# Fitting a helical minibinder to a TetR-family regulator

A phenylalanine stood out from one helix of the target, a putative TetR-family transcriptional regulator from Actinomycetes, and both helices of a 64-residue minibinder leaned against it. All structures and binding effects described here were predicted by computation, and none was measured.

Target sequence: MTDTTRRPATRDKERTRQAVIAATERLVQERGMRFSIADVAAAAEISKGGVLYHFTNRDALLVAVVEHAIARFHSEVMRHTDITENRAGKLLRGYVRALCGGSDEAVQVFAPFTHWAGIEEIPEIAELLRADAAWWRTALLDDGLPAARTHSVRFAAEGVAAAITTEIAYITADDLALTRAALLELAEPDPA

Starting binder: SEEQKFILIAFFEKYAVKLENIIKNNDDPKKIEKNLKLVFEEFKENFDILLKAFEEEEKEEKKK

Predicted structure:
């Protein structure tokens, strides 16, 4: 090695790519699907051509944003999953904690899955969301609880999370805590 | 059961939110119609799964 190189060019390109994705996610969170490549460029503080260098078009960018959102949701559920639990339902309880937690972070992570109306018109995104839903169904059914219990708790938790994201939601902090506790109780194996 | 009623209400809340967002966040009537149809198909599929889950739980209660 003739010279010391501290940062390869590919790290800088990837850092910029991730900044564009993060800027786009914030815009989607604030405006839904009502944004342009120019809006993304402004938010990421690069040129419009710079955005298009990383993403051929708006659809390609949205695919990357959906992939990022899926990964963040998986991470949030894993963060709430207590791996020390040695009884059926540990992943489902983590799922409930993530979806029914009531923190601003938990709500923000899930909101894309209920607020991205129209994004499924992009075929690759529709497939990503279908594959992710199938992955969760399989993982949760393999979590040791009866399938009927798993489906019931999963669907209820998703409904609670969706309700939290709207001003129409009737849920106070106390009501959310009671609801989360009830769902966590349902996510326990029956006594012997 | 009271648990099943709560679960059903929460299930419907998910789809109420999705429908609201389709209407609020689209300006194109054709896109609104297409997305409403997609949500309805998802609702129908998952509702069937949920009802079967309730039936299975009632069968297991009777075996006890």
């Amino acid at each position: 090695m003739t010279d010391t190189t501290r940062r390869p060019a590919t790290r800088d390109k990837e850092r910029t790519r991730q900044a564009v994705i993060a800027a786009t996610e914030r815009l989607v969170q604030e405006r839904g699907m009502r944004f342009s490549i120019a809006d993304v460029a402004a938010a990421a503080e690069i040129s419009k051509g710079g955005v298009l260098y990383h993403f051929t078009n708006r659809d390609a960018l949205l695919v990357a944003v959906v992939e990022h959102a899926i990964a963040r949701f998986h991470s949030e559920v894993m963060r709430h999953t207590d791996i020390t639990e040695n009884r059926a339902g540990k992943l489902l309880r983590g799922y409930v904690r993530a979806l029914c937690g009531g923190s601003d972070e938990a709500v923000q992570v899930f909101a894309p899955f209920t607020h991205w109306a129209g994004i499924e018109e992009i075929p690759e995104i529709a497939e990503l969301l279908r594959a992710d839903a199938a992955w969760w169904r399989t993982a949760l059914l393999d979590d040791g609880l009866p399938a009927a219990r798993t489906h019931s708790v999963r669907f209820a938790a998703e409904g609670v999370a969706a309700a939290i994201t709207t001003e129409i939601a009737y849920i106070t902090a106390d009501d959310l805590a009671l609801t989360r506790a009830a769902l966590l109780e349902l996510a326990e194996p029956d006594p012997a | 059961s009271e648990e099943q009623k709560f679960i059903l209400i929460a299930f419907f809340e998910k789809y109420a939110v999705k429908l609201e967002n389709i209407i609020k966040n689209n300006d194109d009537p054709k896109k609104i119609e297409k997305n409403l149809k997609l949500v309805f198909e998802e609702f129908k599929e998952n509702f069937d799964i949920l009802l079967k889950a309730f039936e299975e739980e009632e069968k297991e209660e009777k075996k006890k």

That phenylalanine, target F155, was flanked by binder F11 from the first helix and N46, I49 and L50 from the second. Near the turn between the helices the contacts were more polar, involving target R34 and E121. Each candidate introduced several substitutions into the working design, the best-ranked binder up to that point, and was compared with it.

## The helical face around F155 and its borders

The first candidate combined I22→L and I49→R. Binder I22 had rested against target A117, and I49 against target H151 and F155. It ranked far worse than the starting design, and no reliable bound arrangement emerged. Placing a charged arginine where a compact hydrophobic side chain had met the target's rings seemed the harsher change, although the leucine could not be excluded as a cause.

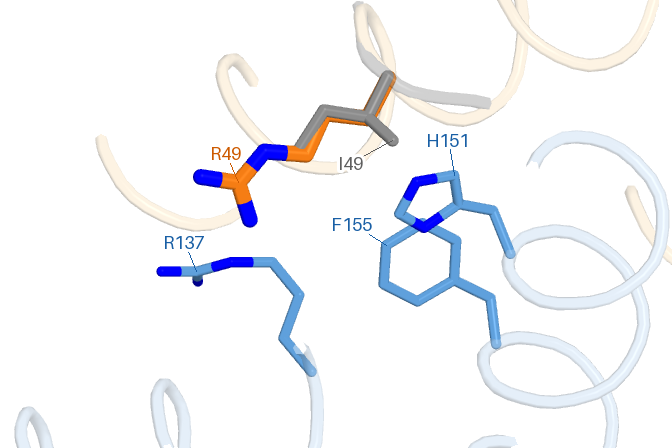
I49→R overlaid on the starting pose near target H151 and F155, with the old side chain gray, the new one orange and target residues blue. Only one of the repeated predictions is pictured each time, with dashes for its possible hydrogen bonds; only those that persist from model to model count as bonds in the text.

Next came F6→N, N21→E and A53→R. Binder F6 had lain against target T179 and L183, N21 had hydrogen-bonded to the backbone of target T114 while touching H115, and A53 had met target A148. The result was a large predicted loss, with the binder's placement uncertain. Asparagine offers little of a phenyl ring's nonpolar surface, and glutamate lacks an amide's hydrogen-bond donor, so either could have contributed.

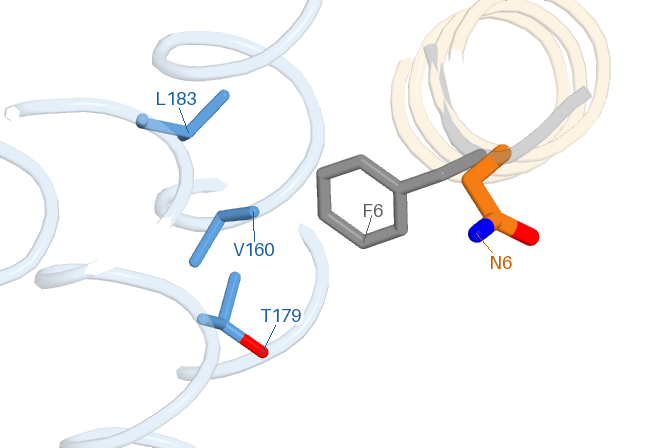
F6→N overlaid on the starting pose, beside target V160, T179 and L183.

N21→I and A53→K again replaced the amide at target T114 and the methyl group at target A148. This pair ranked far worse and gave no trustworthy complex. Isoleucine's side chain cannot hydrogen-bond, and lysine may have been too long for the alanine's place.

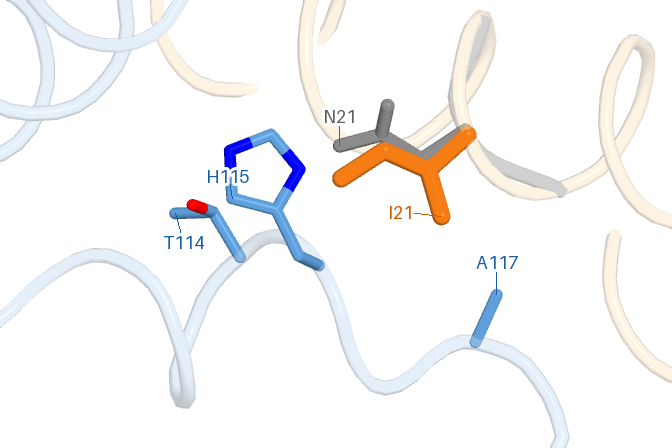
N21→I superimposed on the starting pose, with target T114, H115 and A117.

Another candidate carried F6→H, K18→E and A53→N. Binder K18 had only grazed target F113 and T114, while F6 and A53 had packed at target T179 and L183 and at A148, respectively. A large predicted loss followed, without a dependable structure to inspect. Greater polarity at these packing positions was one plausible cause.

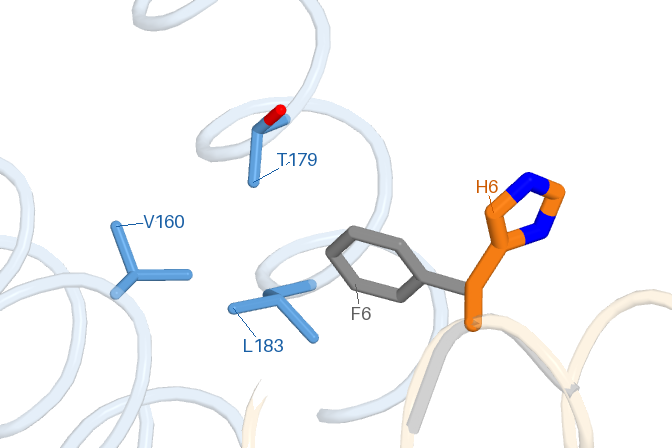
F6→H laid onto the starting pose, near target V160, T179 and L183.

E3→Q, E20→R and A53→L altered a glutamate resting on target L186, another skimming target I168, and the alanine facing target A148. The candidate ranked far worse and could not be placed with confidence. Charged, polar and hydrophobic replacements for A53 had now all accompanied losses, suggesting limited room there, though none had been tested alone.

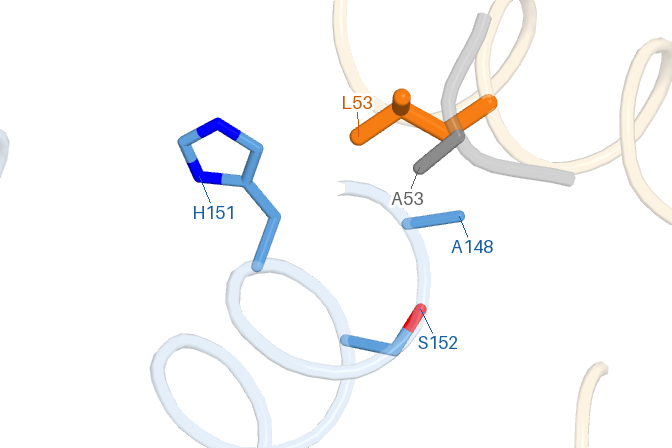
A53→L beside target A148, H151 and S152.

V17→I, N35→D and I49→A came together. Binder V17 had touched target A162 and T166, N35 had hydrogen-bonded to target E121, and I49 had covered target H151 and F155. The predicted loss was large, and the binding geometry was unresolved. Aspartate might have repelled E121, while alanine would have left the rings less covered.

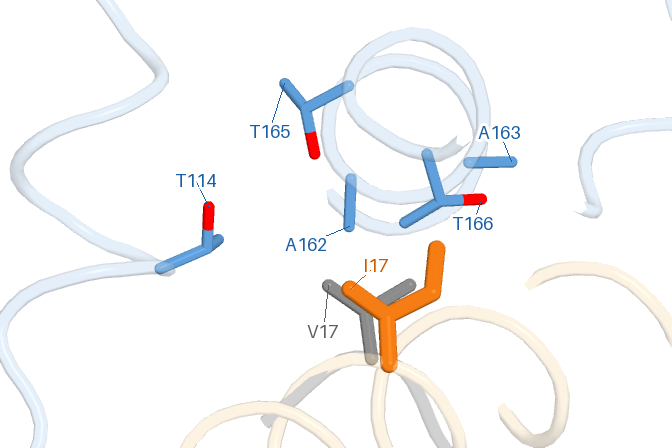
V17→I overlaid on the starting pose, among target T114, A162, A163 and T166.

The next set was K18→R, N25→P and I49→E. Binder K18 had brushed target F113 and T114, and N25 target R34 and H115, whereas I49 had sat firmly against target H151 and F155. It ranked far worse, again with no credible pose. Proline could have distorted the end of the first helix, and glutamate was probably a poor partner for F155.

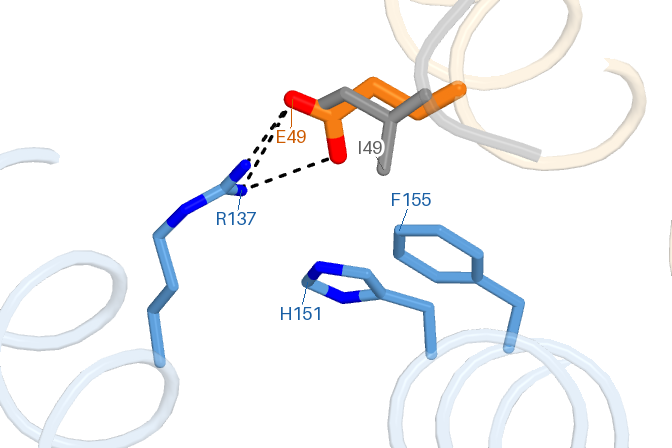
I49→E with target R137, H151 and F155.

K24→Y and L50→Y put tyrosines in place of a lysine just reaching target R34 and a leucine seated on target S152 and F155. They brought a large predicted loss and left the docking uncertain. The bulkier ring may not have fitted the leucine's space, but the effect of position 24 could not be separated.

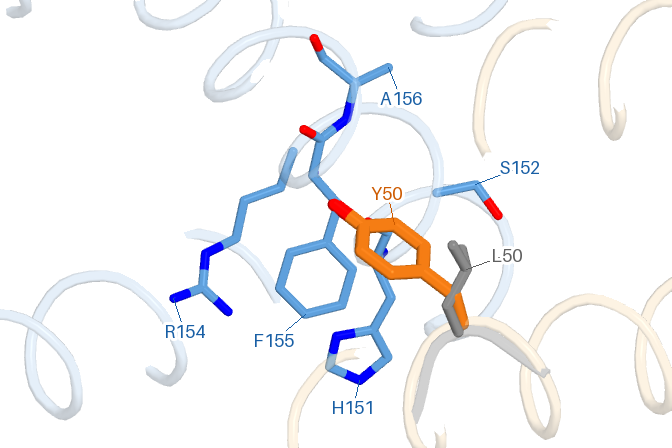
L50→Y superimposed on the starting pose, near target H151, S152, F155 and A156.

K18→E, N35→H and L50→Q changed, respectively, a glancing contact with target F113 and T114, the hydrogen bond to target E121, and the packing on target S152 and F155. This candidate ranked far worse, and its contacts could not be read reliably. Together with the tyrosine result, it suggested that binder position 50 favored leucine's shape and nonpolar character.

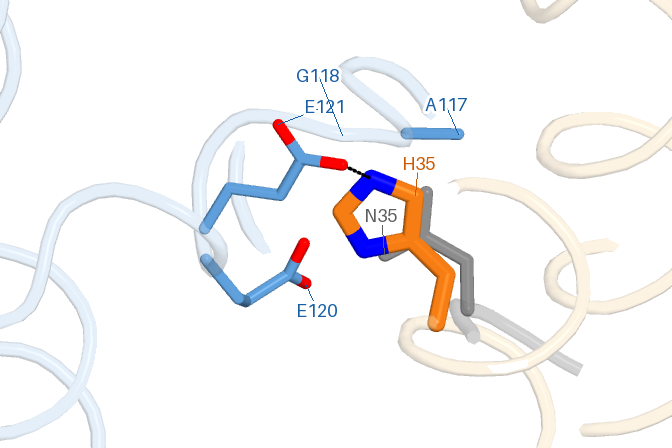
N35→H near target A117, G118, E120 and E121.

## The first helix and the target's acidic edges

Still on the starting sequence, a candidate introduced A10→L, K31→R and L38→R. Binder A10 had touched target A156, K31 had leaned on target E121, and L38 had lacked a steady partner. It ranked better and became the working design.

Binder L10 now reached target V160 as well as A156, R31 formed a salt bridge with target E121, and R38 lay against target E120. Elsewhere, binder F6, E20 and N35 gained packing against target A182, I168 and E121, respectively. Leucine probably filled space over small target side chains while the arginines complemented an acidic patch, but the credit belonged to the set.

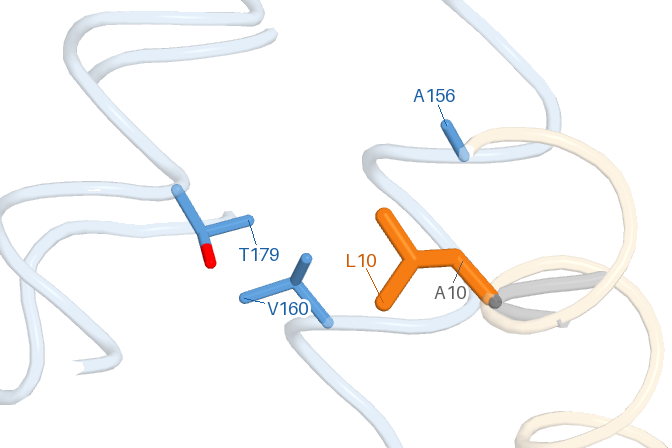
A10→L beside target A156, V160 and T179.

E13→T and E20→Y followed. Binder E13 had made only faint contact with target G159, A162 and A169, and E20 had rested on target I168. The outcome was a predicted gain, so both substitutions were carried forward.

Binder T13 settled against target A163, while Y20 packed along target E167 and I168 and hydrogen-bonded to E167. Binder K24 also acquired a salt bridge to that glutamate, and K14 and R31 added packing on target E158 and E121, respectively. Removing negative charges near an acidic surface may have helped, and tyrosine offered both a broad ring and a hydroxyl donor.

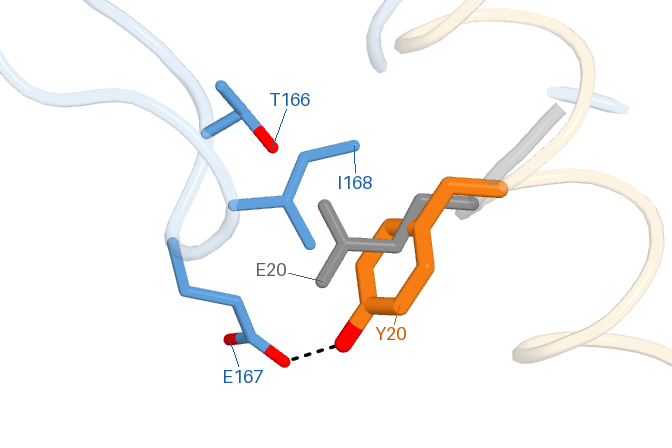
E20→Y with target T166, E167 and I168.

F6→Y, V17→I and R38→Y were then applied. In the working design, F6 had contacted target T179, V17 target A162 and T166, and R38 target E120. The candidate ranked worse and was set aside.

Binder Y6 added a hydrogen bond to target T179, and I17 kept the valine's partners, but Y38 left target E120 and only skimmed E121. Binder T13 lost its contact with target A163, although K14 gained one with A162. Giving up a positive charge beside the glutamates could explain the loss, as could subtle crowding from the larger residue at 17.

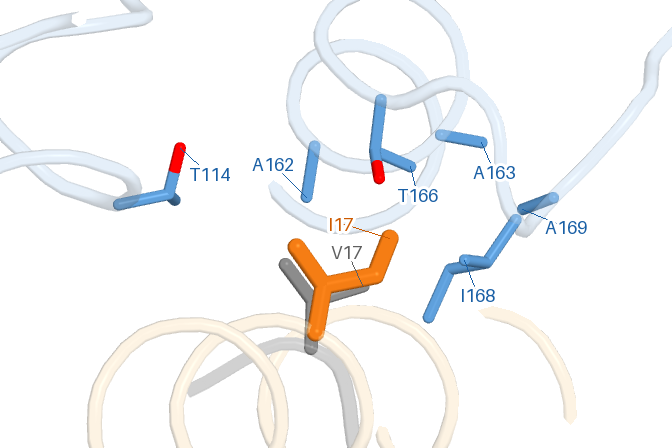
V17→I among target T114, A162, A163 and T166.

The next candidate joined L10→M, K14→E and E57→D. Binder L10 had covered target A156, G159 and V160; K14 had touched target T114 and formed a salt bridge with E158; and E57 had met target A148 and paired with R149. Here the predicted loss was large.

Methionine retained the leucine's partners, but binder E14 brought its negative charge close to target E158. The shorter D57 lost the salt bridge and scarcely reached target A148 and S152, while binder N35 stopped packing against target E121. Electrostatics seemed the likeliest explanation, with attractions removed and a repulsion added.

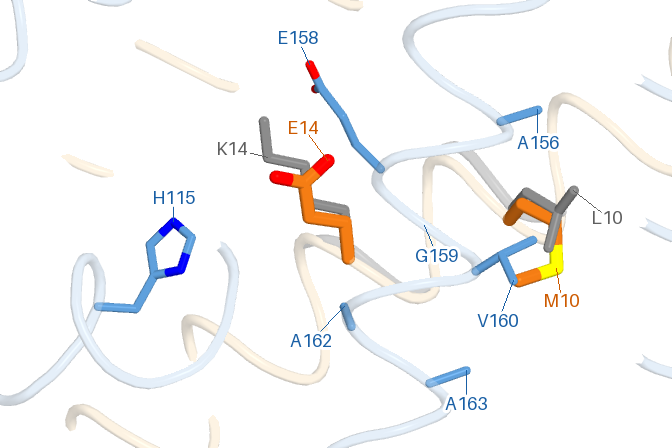
K14→E and L10→M near target A156, E158, G159, V160 and A162.

## The binder's turn and the flanking helices

K18→E, K24→Q and N25→G changed the stretch leading into the turn. Binder K18 had rested on target T114, K24 had paired with target E167, and N25 had lightly touched target R34, H115 and A117. The combination ranked far worse.

Neither Q24 nor G25 held a steady contact, and E18 only brushed target F113. Binder Y20 and N35 also lost packing on target E167 and E121, respectively. Removing the lysines probably reduced charge complementarity, and glycine may have loosened the helix end.

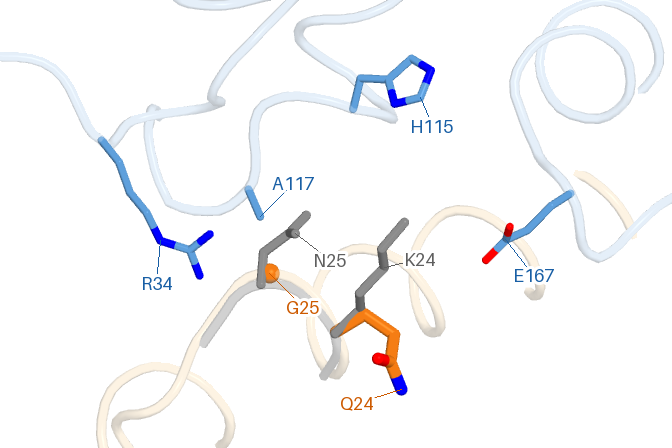
N25→G and K24→Q with target R34, H115, A117 and E167.

K24→Y, N26→Y and L50→A replaced the lysine paired with target E167, a loop asparagine grazing target R34 and E121, and the leucine on target S152 and F155. A large predicted loss resulted.

Binder Y26 packed against target A117 and G118 and hydrogen-bonded to the A117 backbone. However, Y24 found no stable partner, Y20 lost its hold on target E167, and R31 lost packing on target E121. Binder A50 still met target F155 but no longer S152. The new loop contacts apparently could not offset what was surrendered elsewhere.

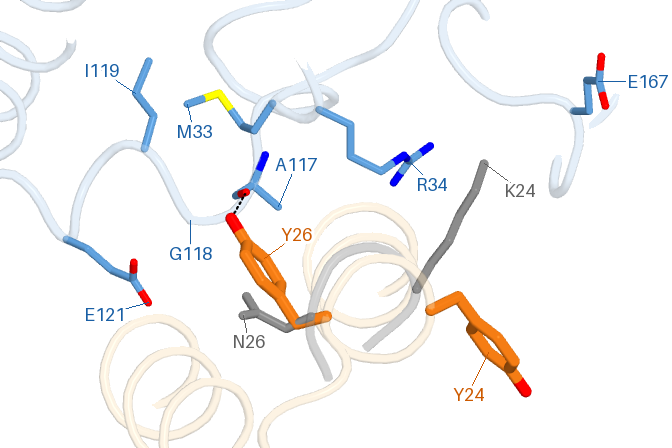
N26→Y and K24→Y near target R34, A117, G118, E121 and E167.

I7→L, I22→T and N35→K came next. Binder I7 had lain on target S152 and A156, I22 had touched target A117, and N35 had both packed against and hydrogen-bonded to target E121. This candidate ranked worse, leaving the working design unchanged.

Binder L7 exchanged target A156 for L186, T22 had no lasting contact, and K35 formed a salt bridge with target E121. Binder E3, F6 and L10 gained contacts with target R149, L186 and L183, respectively, while K18 and R38 came away from target T114 and E120. The pattern suggested a small shift that favored one end of the interface at the other's expense.

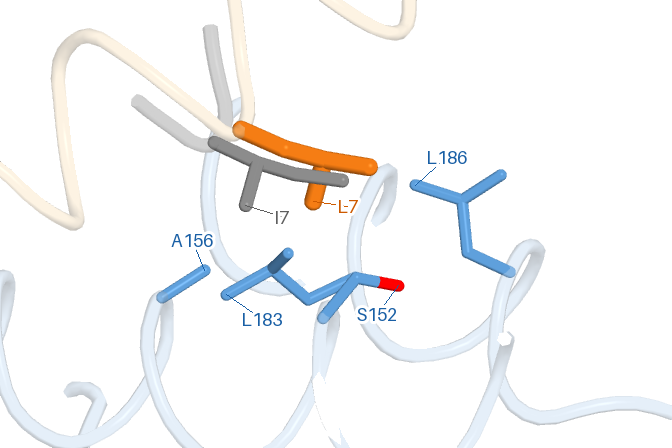
I7→L beside target S152, A156, L183 and L186.

Another candidate combined K14→Y, N26→I and E58→K. Binder K14 had packed against target T114 and E158, forming a salt bridge with the latter; N26 had skimmed target R34 and E121; and E58 had made no consistent contact. It ranked better and became the working design.

Binder Y14 gave up the salt bridge but kept the packing and extended it to target F110. Binder I26 rested on target A117, which I22 no longer did, and K58 remained without a partner. Added aromatic and aliphatic packing may have outweighed the lost ion pair, though no substitution was isolated and the contacts revealed no role for K58.

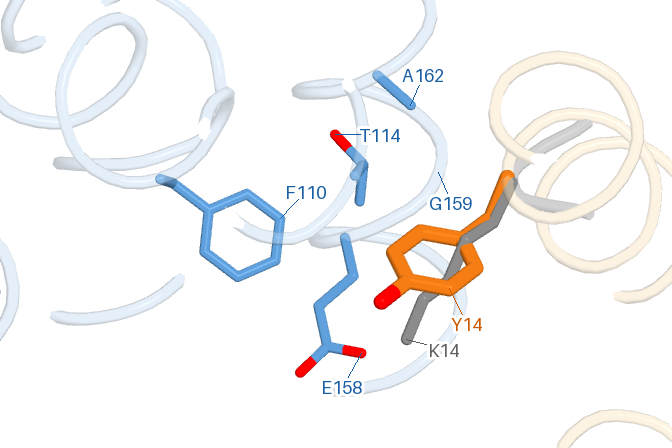
K14→Y with target F110, T114, E158, G159 and A162.

## The whole interface

That candidate was the best overall and ranked far better than the start. It carried A10→L, K31→R and L38→R, then E13→T and E20→Y, and finally K14→Y, N26→I and E58→K, and its interface was predicted with confidence.

Final binder: SEEQKFILILFFTYYAVKLYNIIKNIDDPKRIEKNLKRVFEEFKENFDILLKAFEEEKKEEKKK

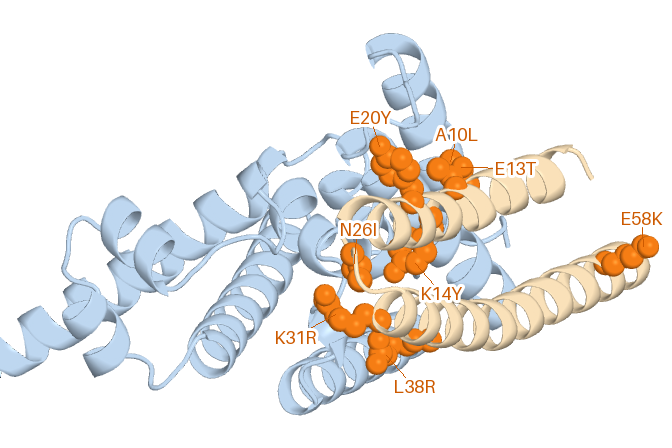
The whole final complex, with the target pale blue, the binder pale orange and side chains that differ from the start shown as orange spheres.

Because substitutions always came in groups, preferences at single positions remained inferences. The predictions favored a largely nonpolar core, with binder F11, I49 and L50 around target F155, I7 on S152 and A156, F6 on T179, and a small A53 against A148. Along the first helix they favored leucine at 10 over target A156, G159 and V160, compact threonine and valine at 13 and 17, and tyrosines at 14 and 20 reaching target F110 and I168, respectively. In the turn, isoleucine at 26 covered target A117.

Around that core, the favored binder met target glutamates with positive charges and hydrogen-bond donors: Y20 and K24 at E167, R31 and N35 at E121, and R38 at E120. It retained the N21 amide at the target T114 backbone, and acidic D27 and E57 opposite target R34 and R149. The predictions argued against acidic residues at binder positions 14, 18 and 35, removing the lysine at 24, proline or glycine at 25, enlarging A53, and making I49 or L50 smaller or more polar.